A glutamate stood out on the helical surface of FAM136A from Anatidae, its negative charge lying beside a patch of valine, leucine and phenylalanine side chains. This surface was the target for a helical minibinder of 71 residues. Every structure and every verdict on binding below came from computation, and none was measured.

The target sequence was: MAEEAQGRVQAAVESAVQELERDSIRGMQGAMFRCSARCCENSTASMQQVQQCIERCHAPLAQAQAIVTGELERFQDRLSRCTLHCNDKAKDALEAGGTEARVRAQLDACVAACGDDHLRLIPAMAKKMKDSLAALRQ

The starting binder was: SLLVIWAVLQYKYNNPEVAEEKLREARERGLIDEVVVKVFRHLLRKHPDIPPSLRRLMEEVVREYEEEARQ

This is the structural model for those sequences.
């Protein structure tokens, strides 16, 4: 139950990230390389000027990657706090005299619920990331 | 490469052995890039509670990438 719910979350996040890479990141990476190649076409620029030009070309992609990483970090932190709370409740139940079998079943259900609750958030998170990246491309 | 970051984030506290395995696989497959390294520097600085064995592997990955980039 808990393992199955966590697997669904993992697969959904992986699918969302792959789609985002295909639909947004790849195009931005291509634009970055085309921009960088243009910097190299200036035959009168110093090597330092060419490097600075290239560094400016990388900024939009770097911003996009930071946005996506931040969202993934926040999502995982929320999920981890939820499952940590489940572990705390399981520990309390054992100390209160619950049987190991009953407490394990309660823990499993609690962690599965964390997964299901967070699974529902993934479409909105994916849309938010996609919209944020689209705003950078303007 | 963003999938590498997600794999590490998902397991770093709850299943660090799995995170290490996934990171080693990514390293062998050549999936470590500048984005992964920048994120690892951020995570290592911000989260001192990362399990020691995973922290050491992440540091090794960063160091290896930076050495290769200098060549």
């Amino acid at each position: 139950m808990a393992e199955e719910a966590q697997g669904r979350v993992q697969a959904a996040v992986e699918s969302a990230v792959q789609e985002l890479e295909r639909d947004s990141i790849r195009g931005m990476q291509g634009a970055m390389f085309r921009c960088s190649a243009r910097c190299c076409e200036n035959s009168t620029a110093s090597m330092q000027q060419v490097q600075q030009c290239i560094e400016r070309c990388h900024a939009p992609l770097a911003q996009a990657q930071a946005i996506v990483t931040g969202e993934l970090e926040r999502f995982q932190d929320r999920l981890s706090r939820c499952t940590l709370h489940c572990n705390d409740k399981a520990k309390d139940a054992l100390e209160a005299g619950g049987t190991e079998a009953r407490v394990r079943a309660q823990l499993d259900a609690c962690v599965a619920a964390c997964g299901d609750d967070h699974l529902r958030l993934i479409p909105a998170m994916a849309k938010k990331m996609k919209d944020s990246l689209a705003a950078l491309r303007q | 490469s963003l999938l590498v970051i997600w794999a590490v984030l998902q397991y770093k506290y709850n299943n660090p052995e799995v995170a290490e395995e996934k990171l080693r696989e990514a390293r062998e497959r050549g999936l470590i890039d500048e984005v992964v390294v920048k994120v690892f520097r951020h995570l290592l600085r911000k989260h001192p509670d990362i399990p020691p064995s995973l922290r050491r592997l992440m540091e090794e990955v960063v160091r290896e990438y930076e050495e290769e980039a200098r060549q």

The binder's first helix covered the nonpolar patch. Its L2 lay against target V17 and V68, L3 against E14, V17 and Q18, W6 against V13, L72 and F75, and L9 against L72, Q76 and the glutamate, E73. Binder Q10 and Y11 both met the target's own Q10. From the third helix, V35 and V39 rested on target Q65 and T69, while H42 and the loop residue H47 hydrogen-bonded to E73. Each candidate made substitutions in the running best, initially this binder.

The first candidate changed L to W at position 2, Q to H at position 10 and K to R at position 12, and was disfavored by the calculation. Binder L2 had touched target V17 and V68, and binder Q10 had touched target Q10, but now no reliable complex emerged. The bulky tryptophan may have fitted poorly against the valines, although its effect could not be separated from the others.

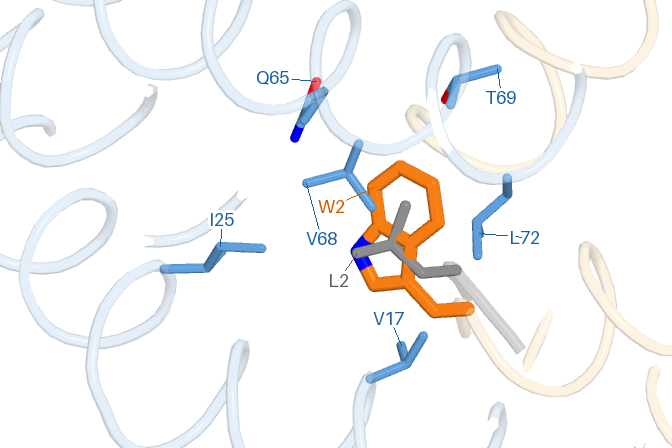
L to W at binder position 2, with the old side chain gray, the new one orange and target residues, including V17 and V68, blue. In every panel, a dashed line is a polar contact in that particular model; the text counts only contacts that most of the models share.

With L to Y at position 3, L to R at position 9 and L to Y at position 43, the modelled interaction got weaker. The binder could not be placed with confidence. Its L3 had covered target V17 and its L9 target L72, whereas L43 had only grazed E73, so losing the first-helix leucines was a plausible cause.

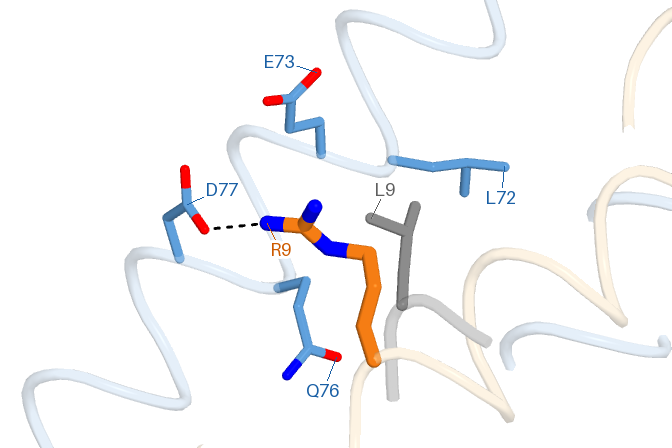
L to R at binder position 9, beside target L72, E73, Q76 and D77.

Changing L to E at position 9 and K to R at position 12 was also disfavored, and left the binding geometry uncertain. Binder K12 had made no lasting contact. A glutamate in place of L9, however, would have removed nonpolar cover from target L72 and brought a like charge toward E73, which may explain the result.

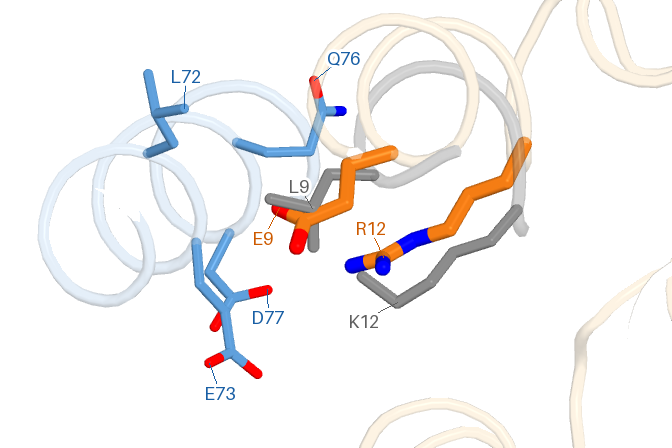
L to E at binder position 9 and K to R at position 12, with target L72, E73, Q76 and D77.

A single substitution in the third helix, V to A at position 39, was favored by the calculation. Valine had pressed against target T69, which alanine scarcely reached. Elsewhere, binder L2 gained packing and a backbone hydrogen bond with target E21, while binder Y11 lost its hydrogen bond to target Q10. The smaller side chain perhaps let the helices settle differently. This candidate became the running best.

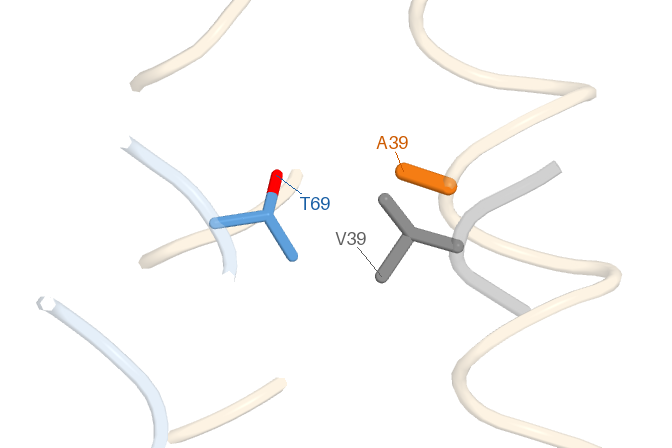
V to A at binder position 39, opposite target T69.

The next candidate combined L to T at position 9 with Y to M at position 13, and the modelled interaction got much weaker. Binder L9 had rested on target L72 and E73, while Y13 had met Q6 and L79, with a backbone hydrogen bond to Q6. No dependable arrangement replaced these contacts. Threonine is shorter than leucine and a poorer helix former, but either substitution could have contributed.

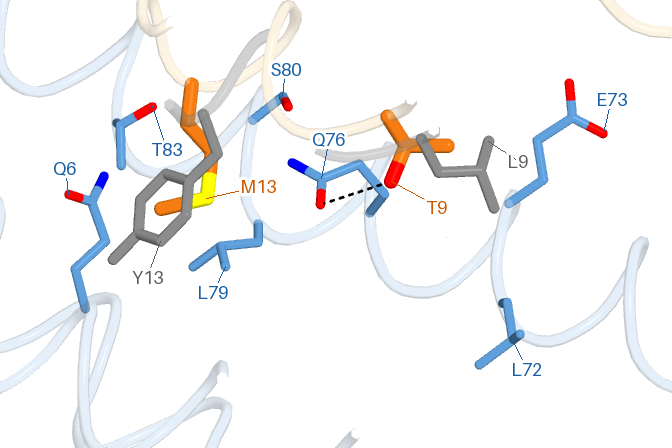
L to T at binder position 9 and Y to M at position 13, near target Q6, L72, E73 and L79.

The calculation disfavored W to Y at position 6 together with H to A at position 47. Tyrosine kept contact with target V13 and L72 and added Q10 and E14, but no longer reached F75. Alanine could not supply histidine's hydrogen bond to target E73, and binder L2 lost its hold on E21. Both the smaller ring and the missing polar group may have mattered.

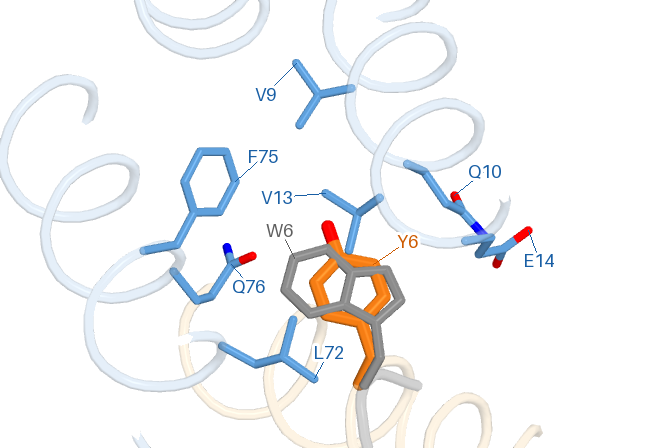
W to Y at binder position 6, among target Q10, V13, E14, L72 and F75.

On its own, L to Y at position 9 weakened the modelled interaction. Leucine's packing against target L72 and E73 gave way to an uncertain placement of the whole binder. Because nothing else had changed, the loss belonged to this position, where a rigid, hydroxyl-tipped ring seemed to fit less well than a branched hydrocarbon.

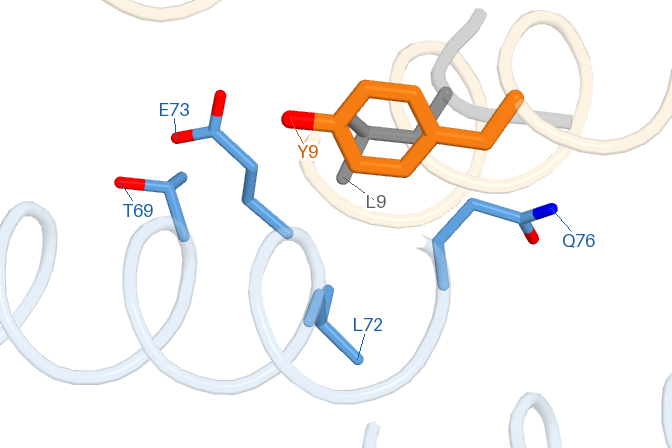
L to Y at binder position 9, with target T69, L72, E73 and Q76.

The substitution of L to P at position 3 was strongly disfavored. Leucine had spanned target E14, V17 and Q18, and the proline variant yielded no trustworthy complex. Proline lacks leucine's reach and constrains the backbone, so it probably removed packing and may have altered the start of the helix.

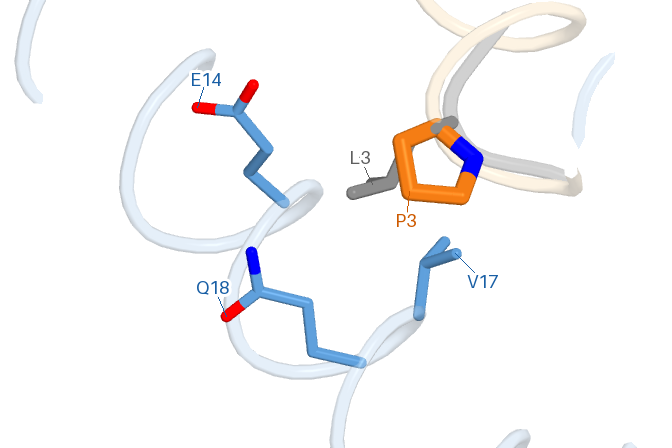
L to P at binder position 3, facing target E14, V17 and Q18.

When Q to F at position 10 was paired with H to Y at position 47, the modelled interaction got much stronger. Phenylalanine gave up glutamine's hydrogen bond to target Q10 but lay against both Q6 and Q10, whose methylene groups and flat amides can accommodate a ring. Tyrosine kept a hydrogen bond to target E73, packed against it and also bonded to D77, consistent with its longer reach. Binder W6 gained a hydrogen bond to the backbone of target Q10, and both W6 and Y11 now packed against that residue, although binder L2 left E21. Neither substitution could be credited alone, and both joined A39 in the running best.

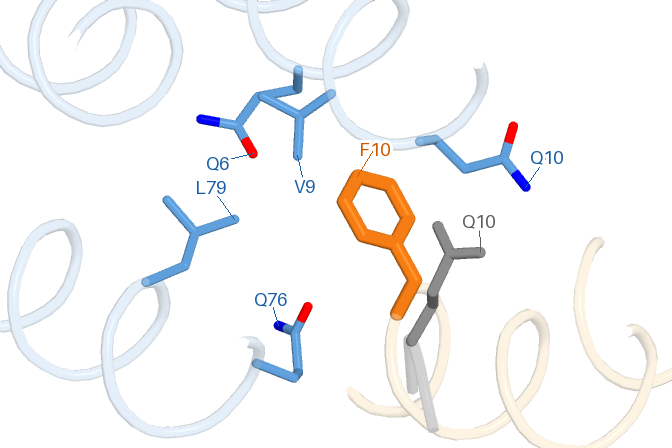
Q to F at binder position 10, near target Q6, V9, Q10 and L79.

A candidate carrying F to M at position 10, K to R at position 12 and A to V at position 39 was heavily disfavored. Methionine stayed on target Q10 but exchanged Q6 for L79, arginine only brushed Q76 and D77, and valine restored the packing on T69. Binder W6 lost its hydrogen bond to the target backbone. Losing the ring and regaining bulk at position 39 may both have shifted the fit.

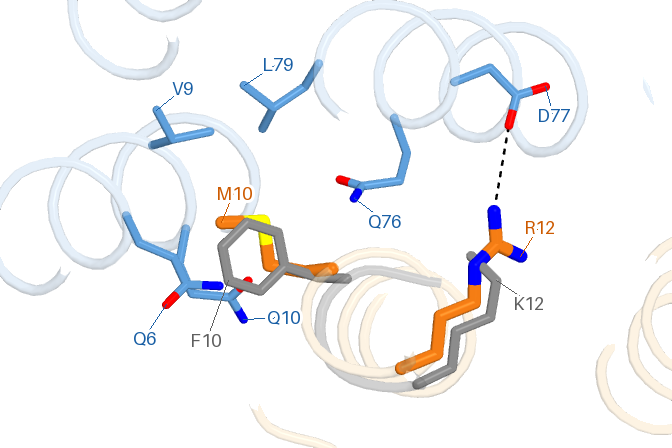
F to M at binder position 10 and K to R at position 12, with target Q6, Q10, Q76, D77 and L79.

Together, L to M at position 2, F to W at position 10 and A to L at position 39 made the modelled interaction far weaker. Yet methionine retained target V17 and V68, tryptophan added V9 and L79 to phenylalanine's contacts, and leucine met T69. The contacts alone did not explain the loss. Crowding was one possibility, since touching more of a target need not mean fitting it better.

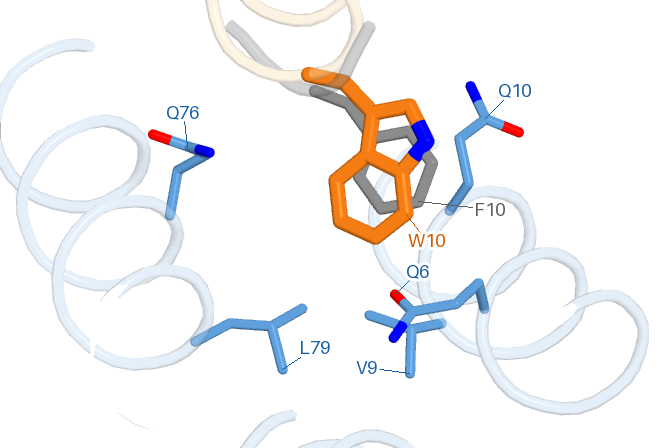
F to W at binder position 10, beside target Q6, V9, Q10 and L79.

The combination of S to N at position 1, L to F at position 3 and F to Q at position 10 was sharply disfavored, with no well-defined complex. Binder S1 had lacked a steady partner, so suspicion fell on replacing L3, against target E14, V17 and Q18, and F10, against target Q6 and Q10.

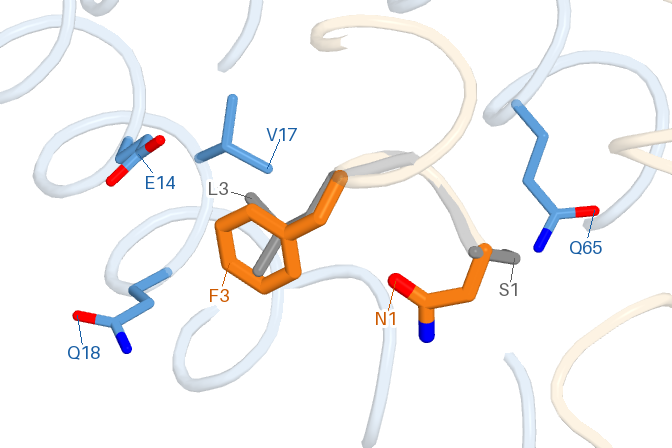
S to N at binder position 1 and L to F at position 3, with target E14, V17, Q18 and Q65.

Another candidate introduced Y to I at position 13, R to A at position 29 and K to R at position 38, and the modelled interaction got stronger. These positions lay in a loop, the second helix and the third helix, respectively. None held a steady target contact before or after, Y13 having by then lost its earlier ones. The contacts thus offered no explanation, and all three substitutions passed into the running best.

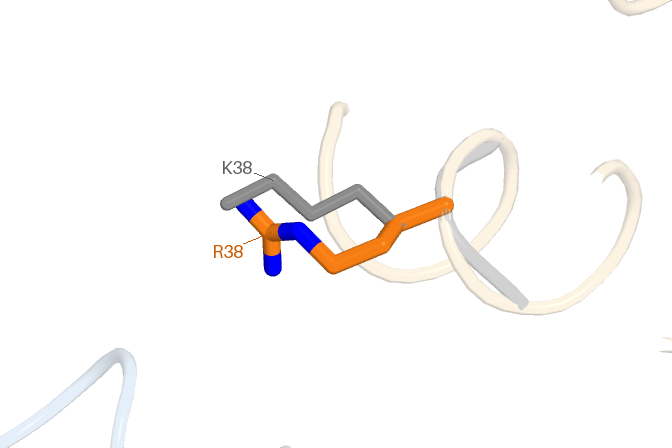
K to R at binder position 38, with no target residue near enough to be drawn.

With A to K at position 7, V to A at position 37 and L to F at position 57, the modelled interaction became much weaker. None of the original residues had engaged the target consistently, yet the binder could no longer be positioned reliably. A disturbance of packing among its own helices was a possible cause.

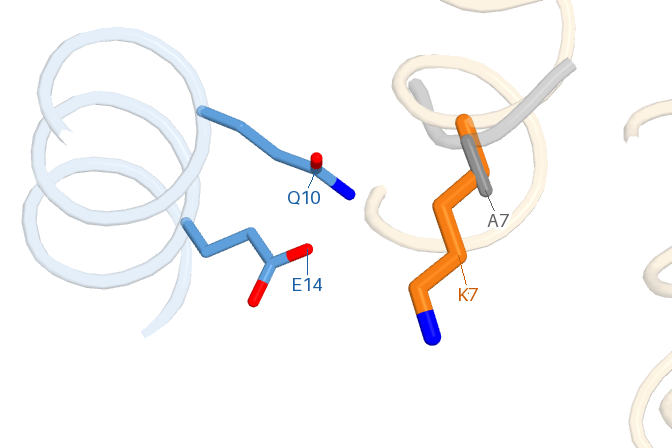
A to K at binder position 7, near target Q10 and E14.

Repeating A to K at position 7 and V to A at position 37, now with L to E at position 31, left the modelled interaction essentially unchanged. Lysine skimmed target Q10 and E14, and the other positions made no lasting contact. The comparison implicated binder F57, in the fourth helix, in the preceding loss, although compensation by E31 could not be excluded. The running best stayed as it was.

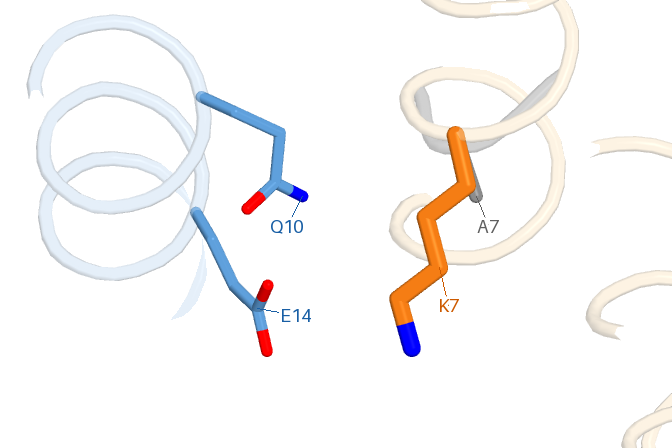
A to K at binder position 7, alongside target Q10 and E14.

A lone substitution, F to V at position 10, was strongly disfavored by the calculation. The ring had lain across target Q6 and Q10, and without it no convincing complex formed in the model. This isolated the importance of the position: valine was probably too short to cover the glutamines, and its branching near the backbone suits a helix poorly.

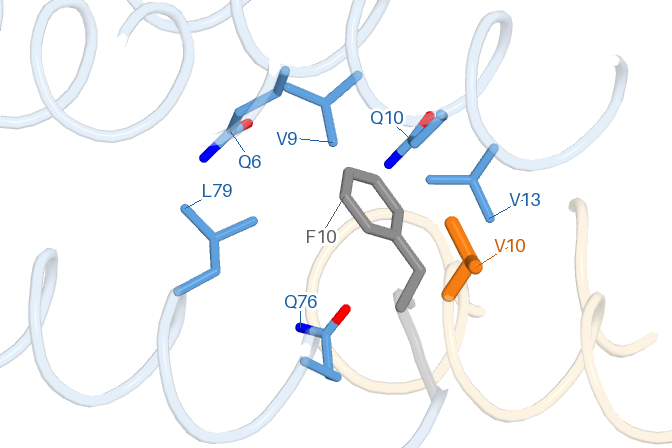
F to V at binder position 10, with target Q6, V9, Q10, V13 and L79.

The best design overall therefore carried V to A at position 39, Q to F at position 10, H to Y at position 47, Y to I at position 13, R to A at position 29 and K to R at position 38. The calculation favored it greatly over the start, and its interface was predicted with confidence.

Its sequence was: SLLVIWAVLFYKINNPEVAEEKLREAREAGLIDEVVVRAFRHLLRKYPDIPPSLRRLMEEVVREYEEEARQ

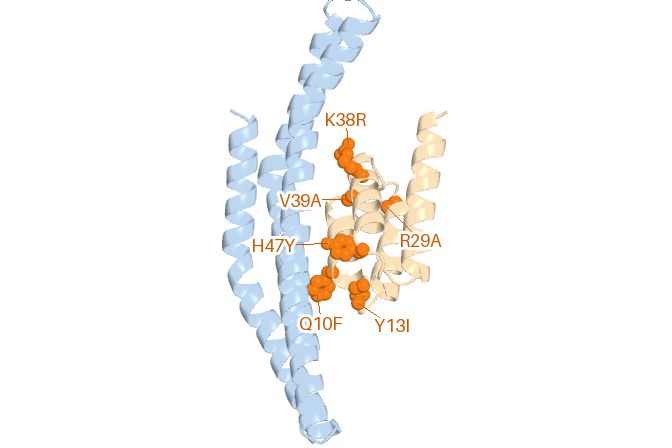
The final complex, with the target pale blue, the binder pale orange and side chains that differ from the start shown as orange spheres.

Against this target, the predictions favored a largely nonpolar face on the binder's first helix: leucines at positions 2 and 3 around target V17, tryptophan at 6 over V13, L72 and F75, leucine at 9 on L72 and E73, and phenylalanine at 10 across Q6 and Q10, with binder Y11 alongside. Farther along the binder, the preferred design had V35 on target Q65 and a small alanine at 39 opposite T69. It met the acidic edge with hydrogen-bond donors and positive charge, binder H42 bonding to target E73, Y47 bonding to E73 and D77, and K46 forming salt bridges with both. The predictions disfavored proline at binder position 3, tyrosine at 9 and valine at 10. Less certainly, because the substitutions came in combinations, they also argued against charged or small polar residues at 9, other replacements for F10, a smaller ring at 6, loss of the donor at 47 and added bulk at 39 or 57.